Engineer: What surface does this nanobody cover on its target, a helix-turn-helix transcriptional regulator from Actinomycetes?

Target: MTDQTREPAPRERRLPPRAAPNAGLPDWPHGTSDDPAAEKVRRLAVRLAEVMAERGLSARAAAKLAGIGIGTVQVIQHGDRWPDTRAVARLEVALDTALWPGHPPTD

Starting nanobody: QVQLVESGGGLVQAGDSLRLSCAASGRISSFFIMAWFRQAPGKEREFVAAIIISIDYEYYADSVRGRFTISKDNAKNTVNLRMNSLKSEDTAIYYCAAKKSRRGIRLARLDSYAYWGQGTQVTVSS

This is the structural model for those sequences.
């Protein structure tokens, strides 16, 4: 279980910073992510963009309807941070539609 | 019973401005979306502009963007359409429409709106 204490032990390697959902996807949200969690966020971003375009809603309007900050919507649009689940839930309720992709995915 | 009544239509010359008003029998804050549609002779009723009341979000058909302004006036309990730089192509009956339900946000679709006024004629002559 525990490895043997070493002297001097190699110092514990610091894990690389956690990559954003858009890592490796320069044209977010287009393409496909190799990371399964990032791929879920990418599908969320695609779906949100489709709903907003269909309804004629700006990011500002969607944010106001959902009671969240515009930056929270932009996180999904740009993929530069991981969105929080409350924000996604509020968007789904306000827009009255599913946004988070199901599992297993359906195309 | 909800009633919507349009006013402000009339005969104007091309290049003129006109302001339409839509009065509601109940408070406009009770609606989710209010909109203007228009119908020219021989054509289908088409979307002009909408406002999401609670957030003052305005949405326009491409043909009127930059020329028309939709706004609400809480004091007068109206939704208004200011129409600038009118063209003969703007000649139509203009209808006020409203939606109370928070479900199904389709700003430009006729079937999104449950409440309709009787319309007001706008005629633009050259």
């Amino acid at each position: 279980m525990t490895d043997q204490t070493r002297e001097p032990a190699p110092r514990e390697r610091r894990l690389p910073p956690r990559a954003a959902p858009n890592a490796g996807l320069p044209d977010w949200p287009h393409g496909t992510s190799d990371d399964p969690a990032a791929e879920k966020v990418r599908r969320l971003a695609v779906r949100l963009a489709e709903v907003m375009a269909e309804r004629g809603l700006s990011a500002r309007a969607a944010a106001k309807l959902a009671g969240i900050g515009i930056g929270t919507v932009q996180v999904i649009q740009h993929g530069d941070r991981w969105p929080d689940t409350r924000a996604v839930a509020r968007l789904e309720v306000a827009l009255d539609t599913a946004l988070w992709p199901g599992h297993p995915p359906t195309d | 019973q909800v009633q919507l009544v349009e006013s402000g239509g009339g005969l104007v010359q091309a290049g003129d401005s006109l302001r339409l008003s839509c009065a509601a029998s109940g408070r406009i804050s009770s609606f989710f979306i209010m909109a203007w549609f228009r119908q020219a002779p021989g054509k289908e009723r088409e979307f002009v502009a909408a406002i999401i009341i609670s957030i003052d979000y305005e949405y326009y058909a491409d043909s009127v963007r930059g020329r028309f302004t939709i706004s609400k006036d809480n004091a007068k309990n109206t939704v208004n359409l200011r129409m600038n730089s009118l063209k003969s192509e703007d000649t139509a009956i203009y209808y006020c429409a409203a939606k109370k339900s928070r479900r199904g946000i389709r700003l430009a679709r006729l079937d999104s709106y449950a409440y309709w006024g009787q319309g007001t004629q706008v005629t633009v002559s050259s």

Analyst: It covers the end of a helix (E54, R55), the following loop (G56 to S58), a face of the next helix (A61, K64, L65) and a patch around L95 and D96. Numbering is sequential along each chain, with no antibody scheme. Every structure and outcome here is a computed prediction, not an assay result.

The binder's F32 in CDR1 and I52 in CDR2 rest against target L65. Also in CDR2, I55 lies along that helix, while Y57 and Y59 cover the loop. In CDR3, R103 and R106 form salt bridges with target D96 and E54, and I105 touches target R55 and L95.

Engineer: What does I52Y do in CDR2?

Analyst: It makes the design more likely to bind, by the model. Isoleucine touches only target L65, whereas tyrosine lies against target L57 and hydrogen-bonds to the backbone of R55. The longer side chain and its hydroxyl seem to anchor the loop. Binder L107 also gains contact with target R55 and a backbone-to-backbone hydrogen bond with E54. This design becomes the reference.

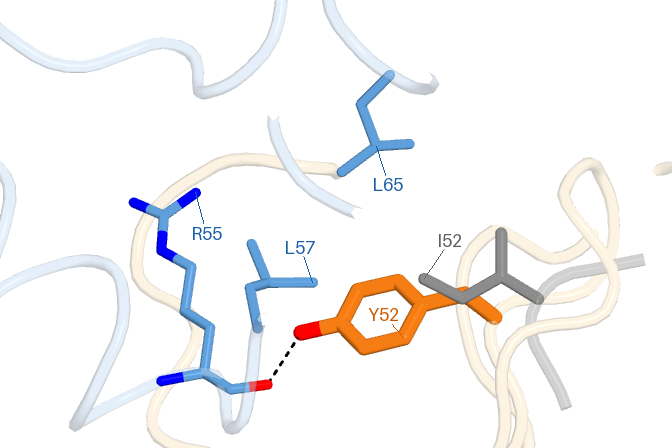
I52Y with target R55, L57 and L65, the old side chain in gray, the new one in orange and the target's residues in blue. Throughout, dashed lines are the polar contacts of just the one model drawn; the description keeps to bonds found in a majority of the models.

Engineer: And Y52G at that position?

Analyst: That is expected to reduce affinity sharply, and the model cannot place the binder reliably. Glycine has no side chain to reach target L57 or the R55 backbone, and it may loosen CDR2 as well. Y52 stays.

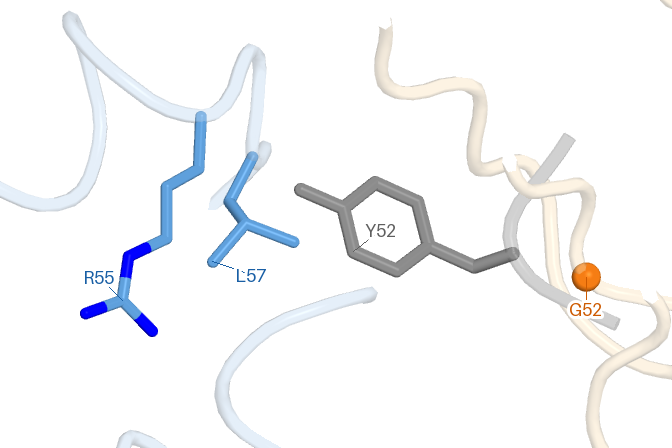
Y52G with target R55 and L57.

Engineer: How does S54W/G104D compare with the reference?

Analyst: By the model, it is far less likely to bind, with no dependable docking position. Binder S54 in CDR2 only grazes target L65, and G104 in CDR3 has no consistent contact, so lost contacts explain little. Tryptophan may be too bulky, or aspartate may disturb a loop shape that needs glycine. The effects cannot be separated, and neither mutation is kept.

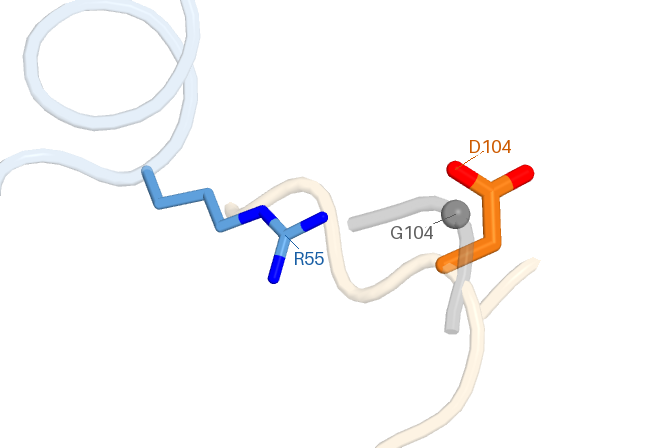
G104D with target R55.

Engineer: What about L107I in CDR3?

Analyst: This mutation is expected to enhance affinity. Isoleucine keeps the backbone hydrogen bond with target E54 and the contact with R55, and it also reaches G56, which binder Y57 stops leaning on. Branching nearer the backbone may fit this turn better, though the contacts shift only a little. The reference now carries I52Y/L107I.

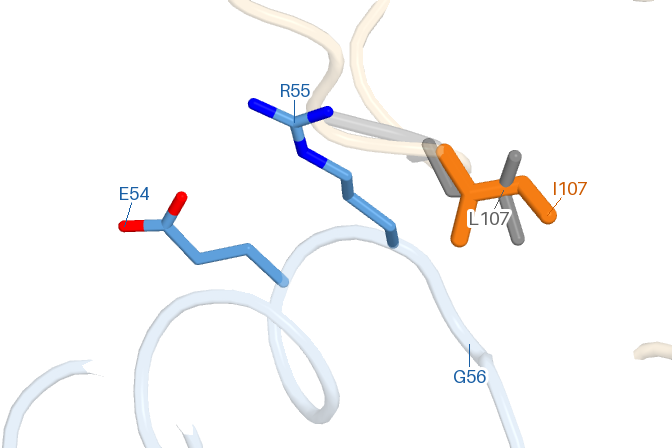
L107I with target E54, R55 and G56.

Engineer: What happens with Y59F/R103E?

Analyst: The design becomes much less likely to bind, by the model. In CDR2, F59 sits against target G56 just as tyrosine does. In CDR3, E103 replaces the salt bridge to target D96 with two negative charges side by side. That repulsion is the likelier cause, although losing the Y59 hydroxyl could contribute. The reference is unchanged.

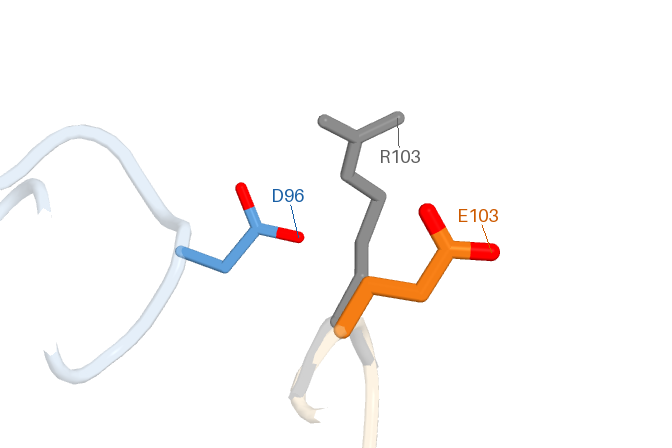
R103E with target D96.

Engineer: How does R102G/G104D fare in CDR3?

Analyst: A large reduction in affinity is expected. Binder R102 rests on target A94 and hydrogen-bonds to its backbone. Glycine loses both interactions, keeping only its own backbone hydrogen bond to target R55. D104 merely brushes R55, as G104 does, and binder R106 loses its salt bridge with target E54. G104D is shared with another design that fares poorly, but it never appears alone, so the cause remains open. Both mutations are dropped.

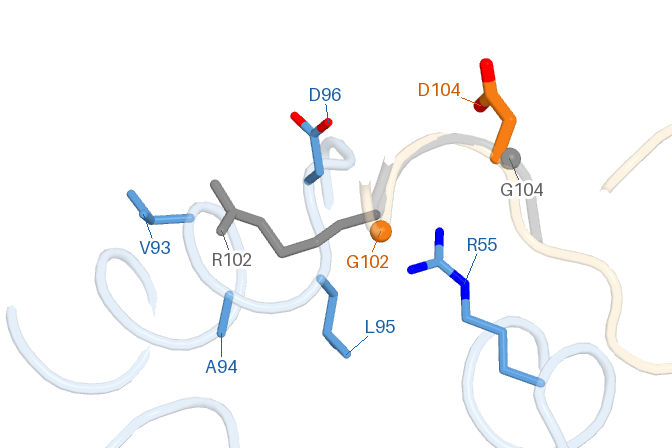
R102G/G104D with target R55, V93, A94, L95 and D96.

Engineer: With I107 in place, what does the reversion Y52I do?

Analyst: It leaves the design far less likely to bind, by the model, and no convincing complex emerges. Isoleucine cannot make tyrosine's hydrogen bond to the target R55 backbone. That may explain the direction, but hardly the size, since the starting design docks with I52. Tyrosine is retained.

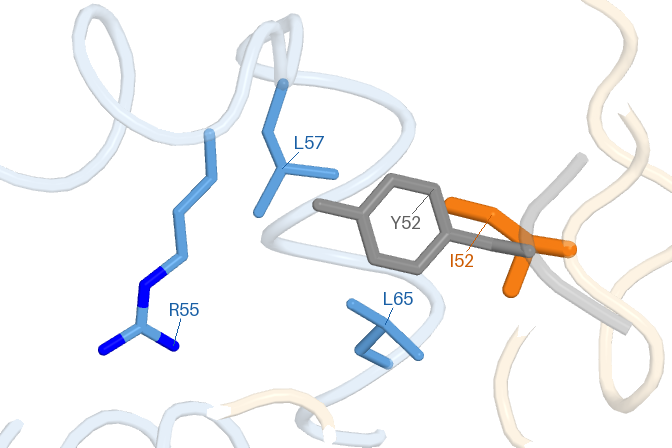
Y52I with target R55, L57 and L65.

Engineer: What is predicted for R103H/I105F in CDR3?

Analyst: Together they are expected to enhance affinity. H103 gives up the salt bridge but stays against target D96, hydrogen-bonding to both its side chain and its backbone. F105 lies on target R55 as isoleucine does, offering a flat ring of the kind that often suits arginine. Binder Y52 also gains contact with target L65. Either mutation could be responsible, and both join the reference, now I52Y/R103H/I105F/L107I.

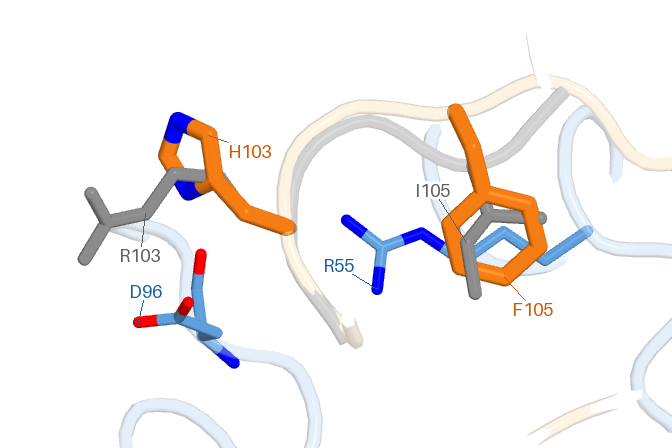
R103H/I105F with target R55 and D96.

Engineer: And Y52I on this new reference?

Analyst: The model rates it less likely to bind. This time the binder docks, with I52 touching target L65 and binder F105 picking up L57. The hydrogen bond from position 52 to target R55 is gone, and so are backbone hydrogen bonds from binder I55 to K64, R102 to R55 and I107 to E54. Tyrosine appears to help seat both CDR2 and CDR3, and it stays.

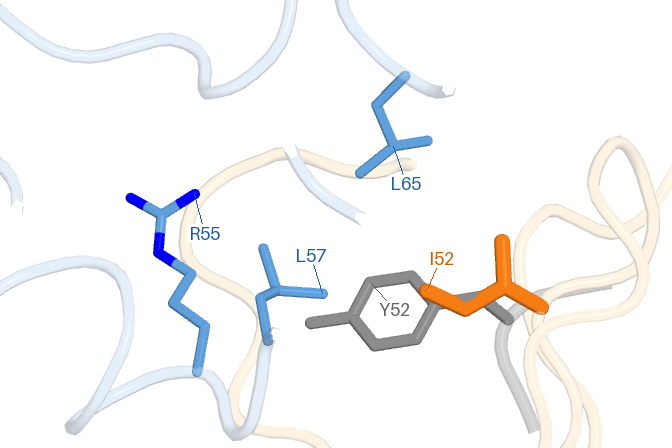
Y52I with target R55, L57 and L65.

Engineer: What does I55Q/R106N do?

Analyst: The pair is expected to reduce affinity greatly. In CDR2, polar Q55 keeps the backbone hydrogen bond to target K64 and the contact with L65, but no longer nestles against A61 and K64. In CDR3, neutral N106 touches target E54 but cannot form a salt bridge. Binder F32 also leaves target L65, Y57 eases off S58, and R102 loses its hydrogen bond to R55. Weaker nonpolar contact and the missing charge could both matter. Neither mutation is carried forward.

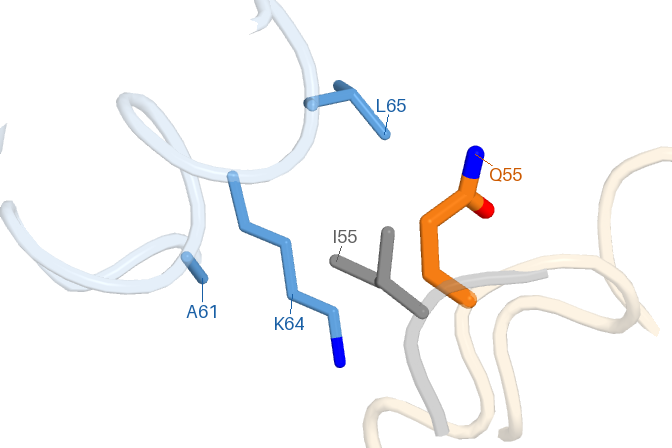
I55Q with target A61, K64 and L65.

Engineer: How about Y52K/Y59L, both in CDR2?

Analyst: By the model, this design is much less likely to bind, and its placement is uncertain. It removes the rings that cover target G56, L57 and L65. Lysine can donate a hydrogen bond, but it is flexible and would bring charge to a leucine-lined surface. The share due to Y59L is unknown, and both tyrosines remain.

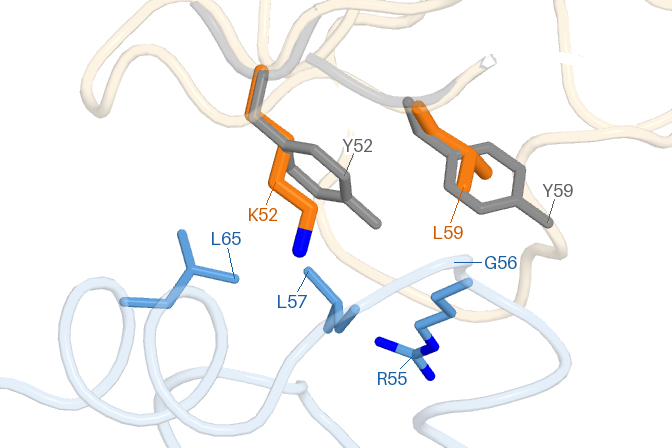
Y52K/Y59L laid onto the reference's pose, with target R55, G56, L57 and L65.

Engineer: What comes of I55V/I107V?

Analyst: It is expected to reduce affinity. Each side chain loses a methyl group, while the backbone hydrogen bonds to target K64 and E54 persist. Binder V55 still touches target K64 and L65 but falls short of A61, and V107 stays on R55. Binder Y52 also loses target L65. A looser fit is plausible, though it cannot be assigned to either valine. The reference keeps both isoleucines.

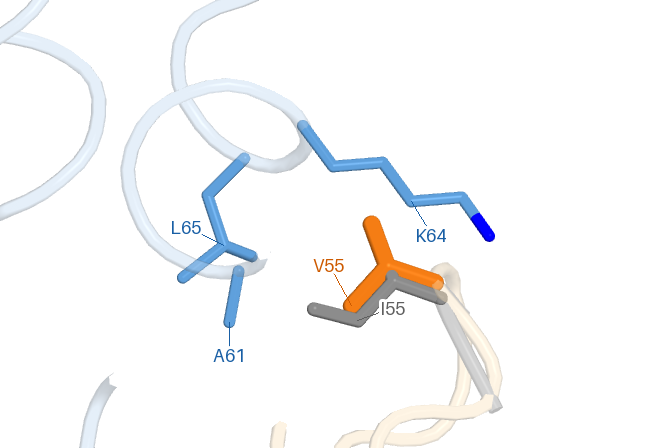
I55V with target A61, K64 and L65.

Engineer: And I107Y?

Analyst: Binding becomes far less likely, by the model. Tyrosine keeps the backbone hydrogen bond with target E54 and spreads over E54, R55 and G56, where I107 in this reference leans only on R55. The contacts do not explain the drop, though a large ring may fit this turn awkwardly. I107 stays.

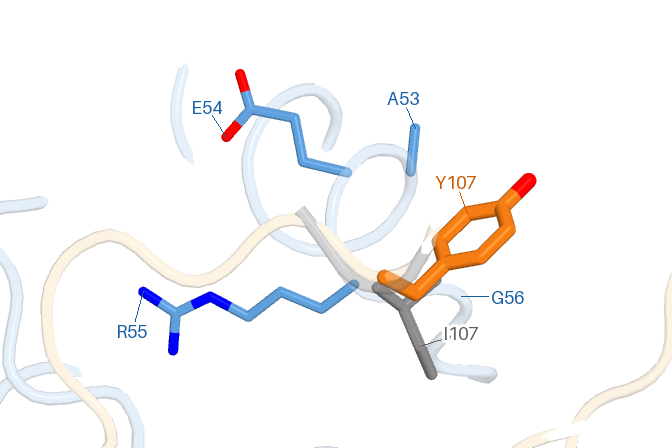
I107Y with target A53, E54, R55 and G56.

Engineer: What does Y52D give?

Analyst: A steep fall in affinity is expected, and the model finds no trustworthy binding position. Aspartate is short and charged, a poor match for target L57 and L65. It also cannot donate a hydrogen bond to the R55 backbone as tyrosine can. The mutation is set aside.

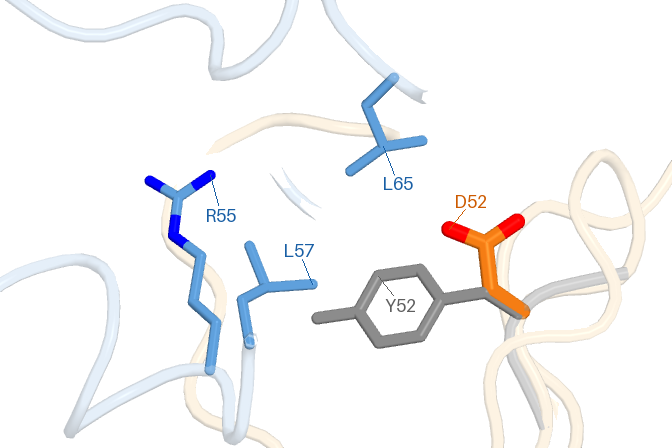
Y52D laid onto the reference's pose, with target R55, L57 and L65.

Engineer: What about the reversion I107L?

Analyst: The design is about as likely to bind as the reference, by the model. Leucine makes the same backbone hydrogen bond with target E54 and the same contact with R55. Isoleucine's earlier advantage does not show alongside H103 and F105, so it may depend on the neighbors. The reference keeps I107.

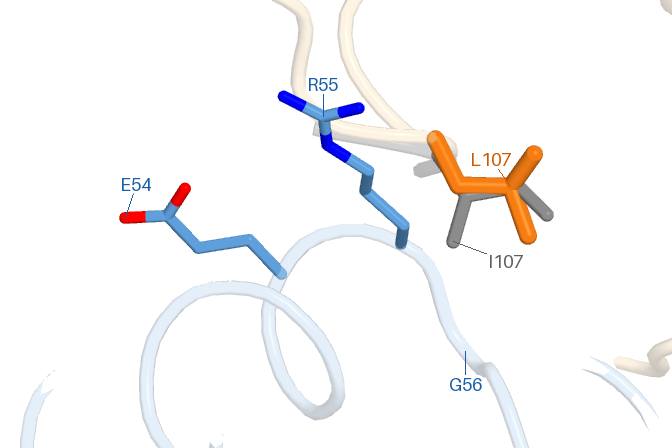
I107L with target E54, R55 and G56.

Engineer: How does Y52R fare?

Analyst: It is expected to reduce affinity heavily, and no reliable complex is predicted. Arginine has length and hydrogen-bond donors, but it would put positive charge near target R55 and against L57 and L65. Tyrosine's pairing of a nonpolar ring with a hydroxyl seems to be what suits this spot, so it stays.

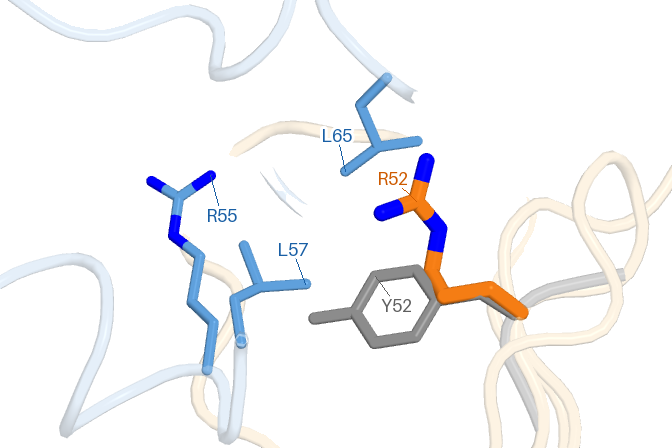
Y52R laid onto the reference's pose, with target R55, L57 and L65.

Engineer: Which design is best overall?

Analyst: The one carrying I52Y/R103H/I105F/L107I. By the model, it is far more likely to bind than the starting design, although confidence in its interface is only moderate.

Final nanobody: QVQLVESGGGLVQAGDSLRLSCAASGRISSFFIMAWFRQAPGKEREFVAAIYISIDYEYYADSVRGRFTISKDNAKNTVNLRMNSLKSEDTAIYYCAAKKSRHGFRIARLDSYAYWGQGTQVTVSS

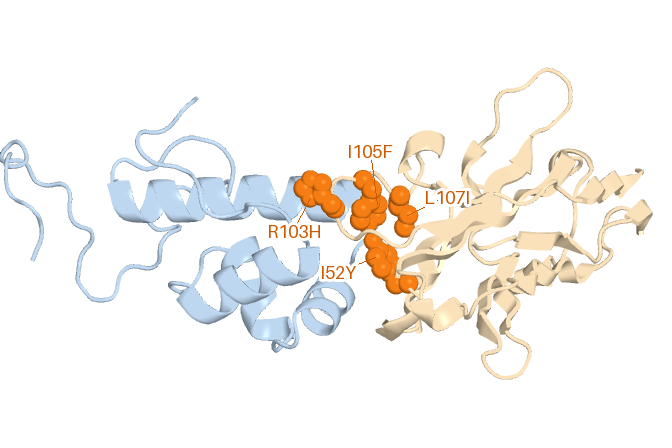
The whole final complex, with the target in pale blue, the binder in pale orange and the side chains that differ from the start as orange spheres.

Engineer: So what does this target want from a binder?

Analyst: The predictions most clearly favor tyrosine at binder position 52, covering target L57 and L65 while hydrogen-bonding to the R55 backbone. Around it, the favored design has F32 on target L65, I55 against A61, K64 and L65, and Y57 and Y59 over the loop.

In CDR3, they favor isoleucine or leucine at 107, resting on target R55 with its backbone bonded to E54. H103 at target D96 and F105 on R55 are favored as a pair. R102 at target A94 and R106 opposite E54 look worth keeping, though neither is changed alone.

The predictions argue against glycine, isoleucine or a charged residue at binder position 52, and against tyrosine at 107. With less certainty, because these mutations come in pairs, they also disfavor an acid at 103 or 104, tryptophan at 54, glutamine at 55, and shortening both 55 and 107 to valine.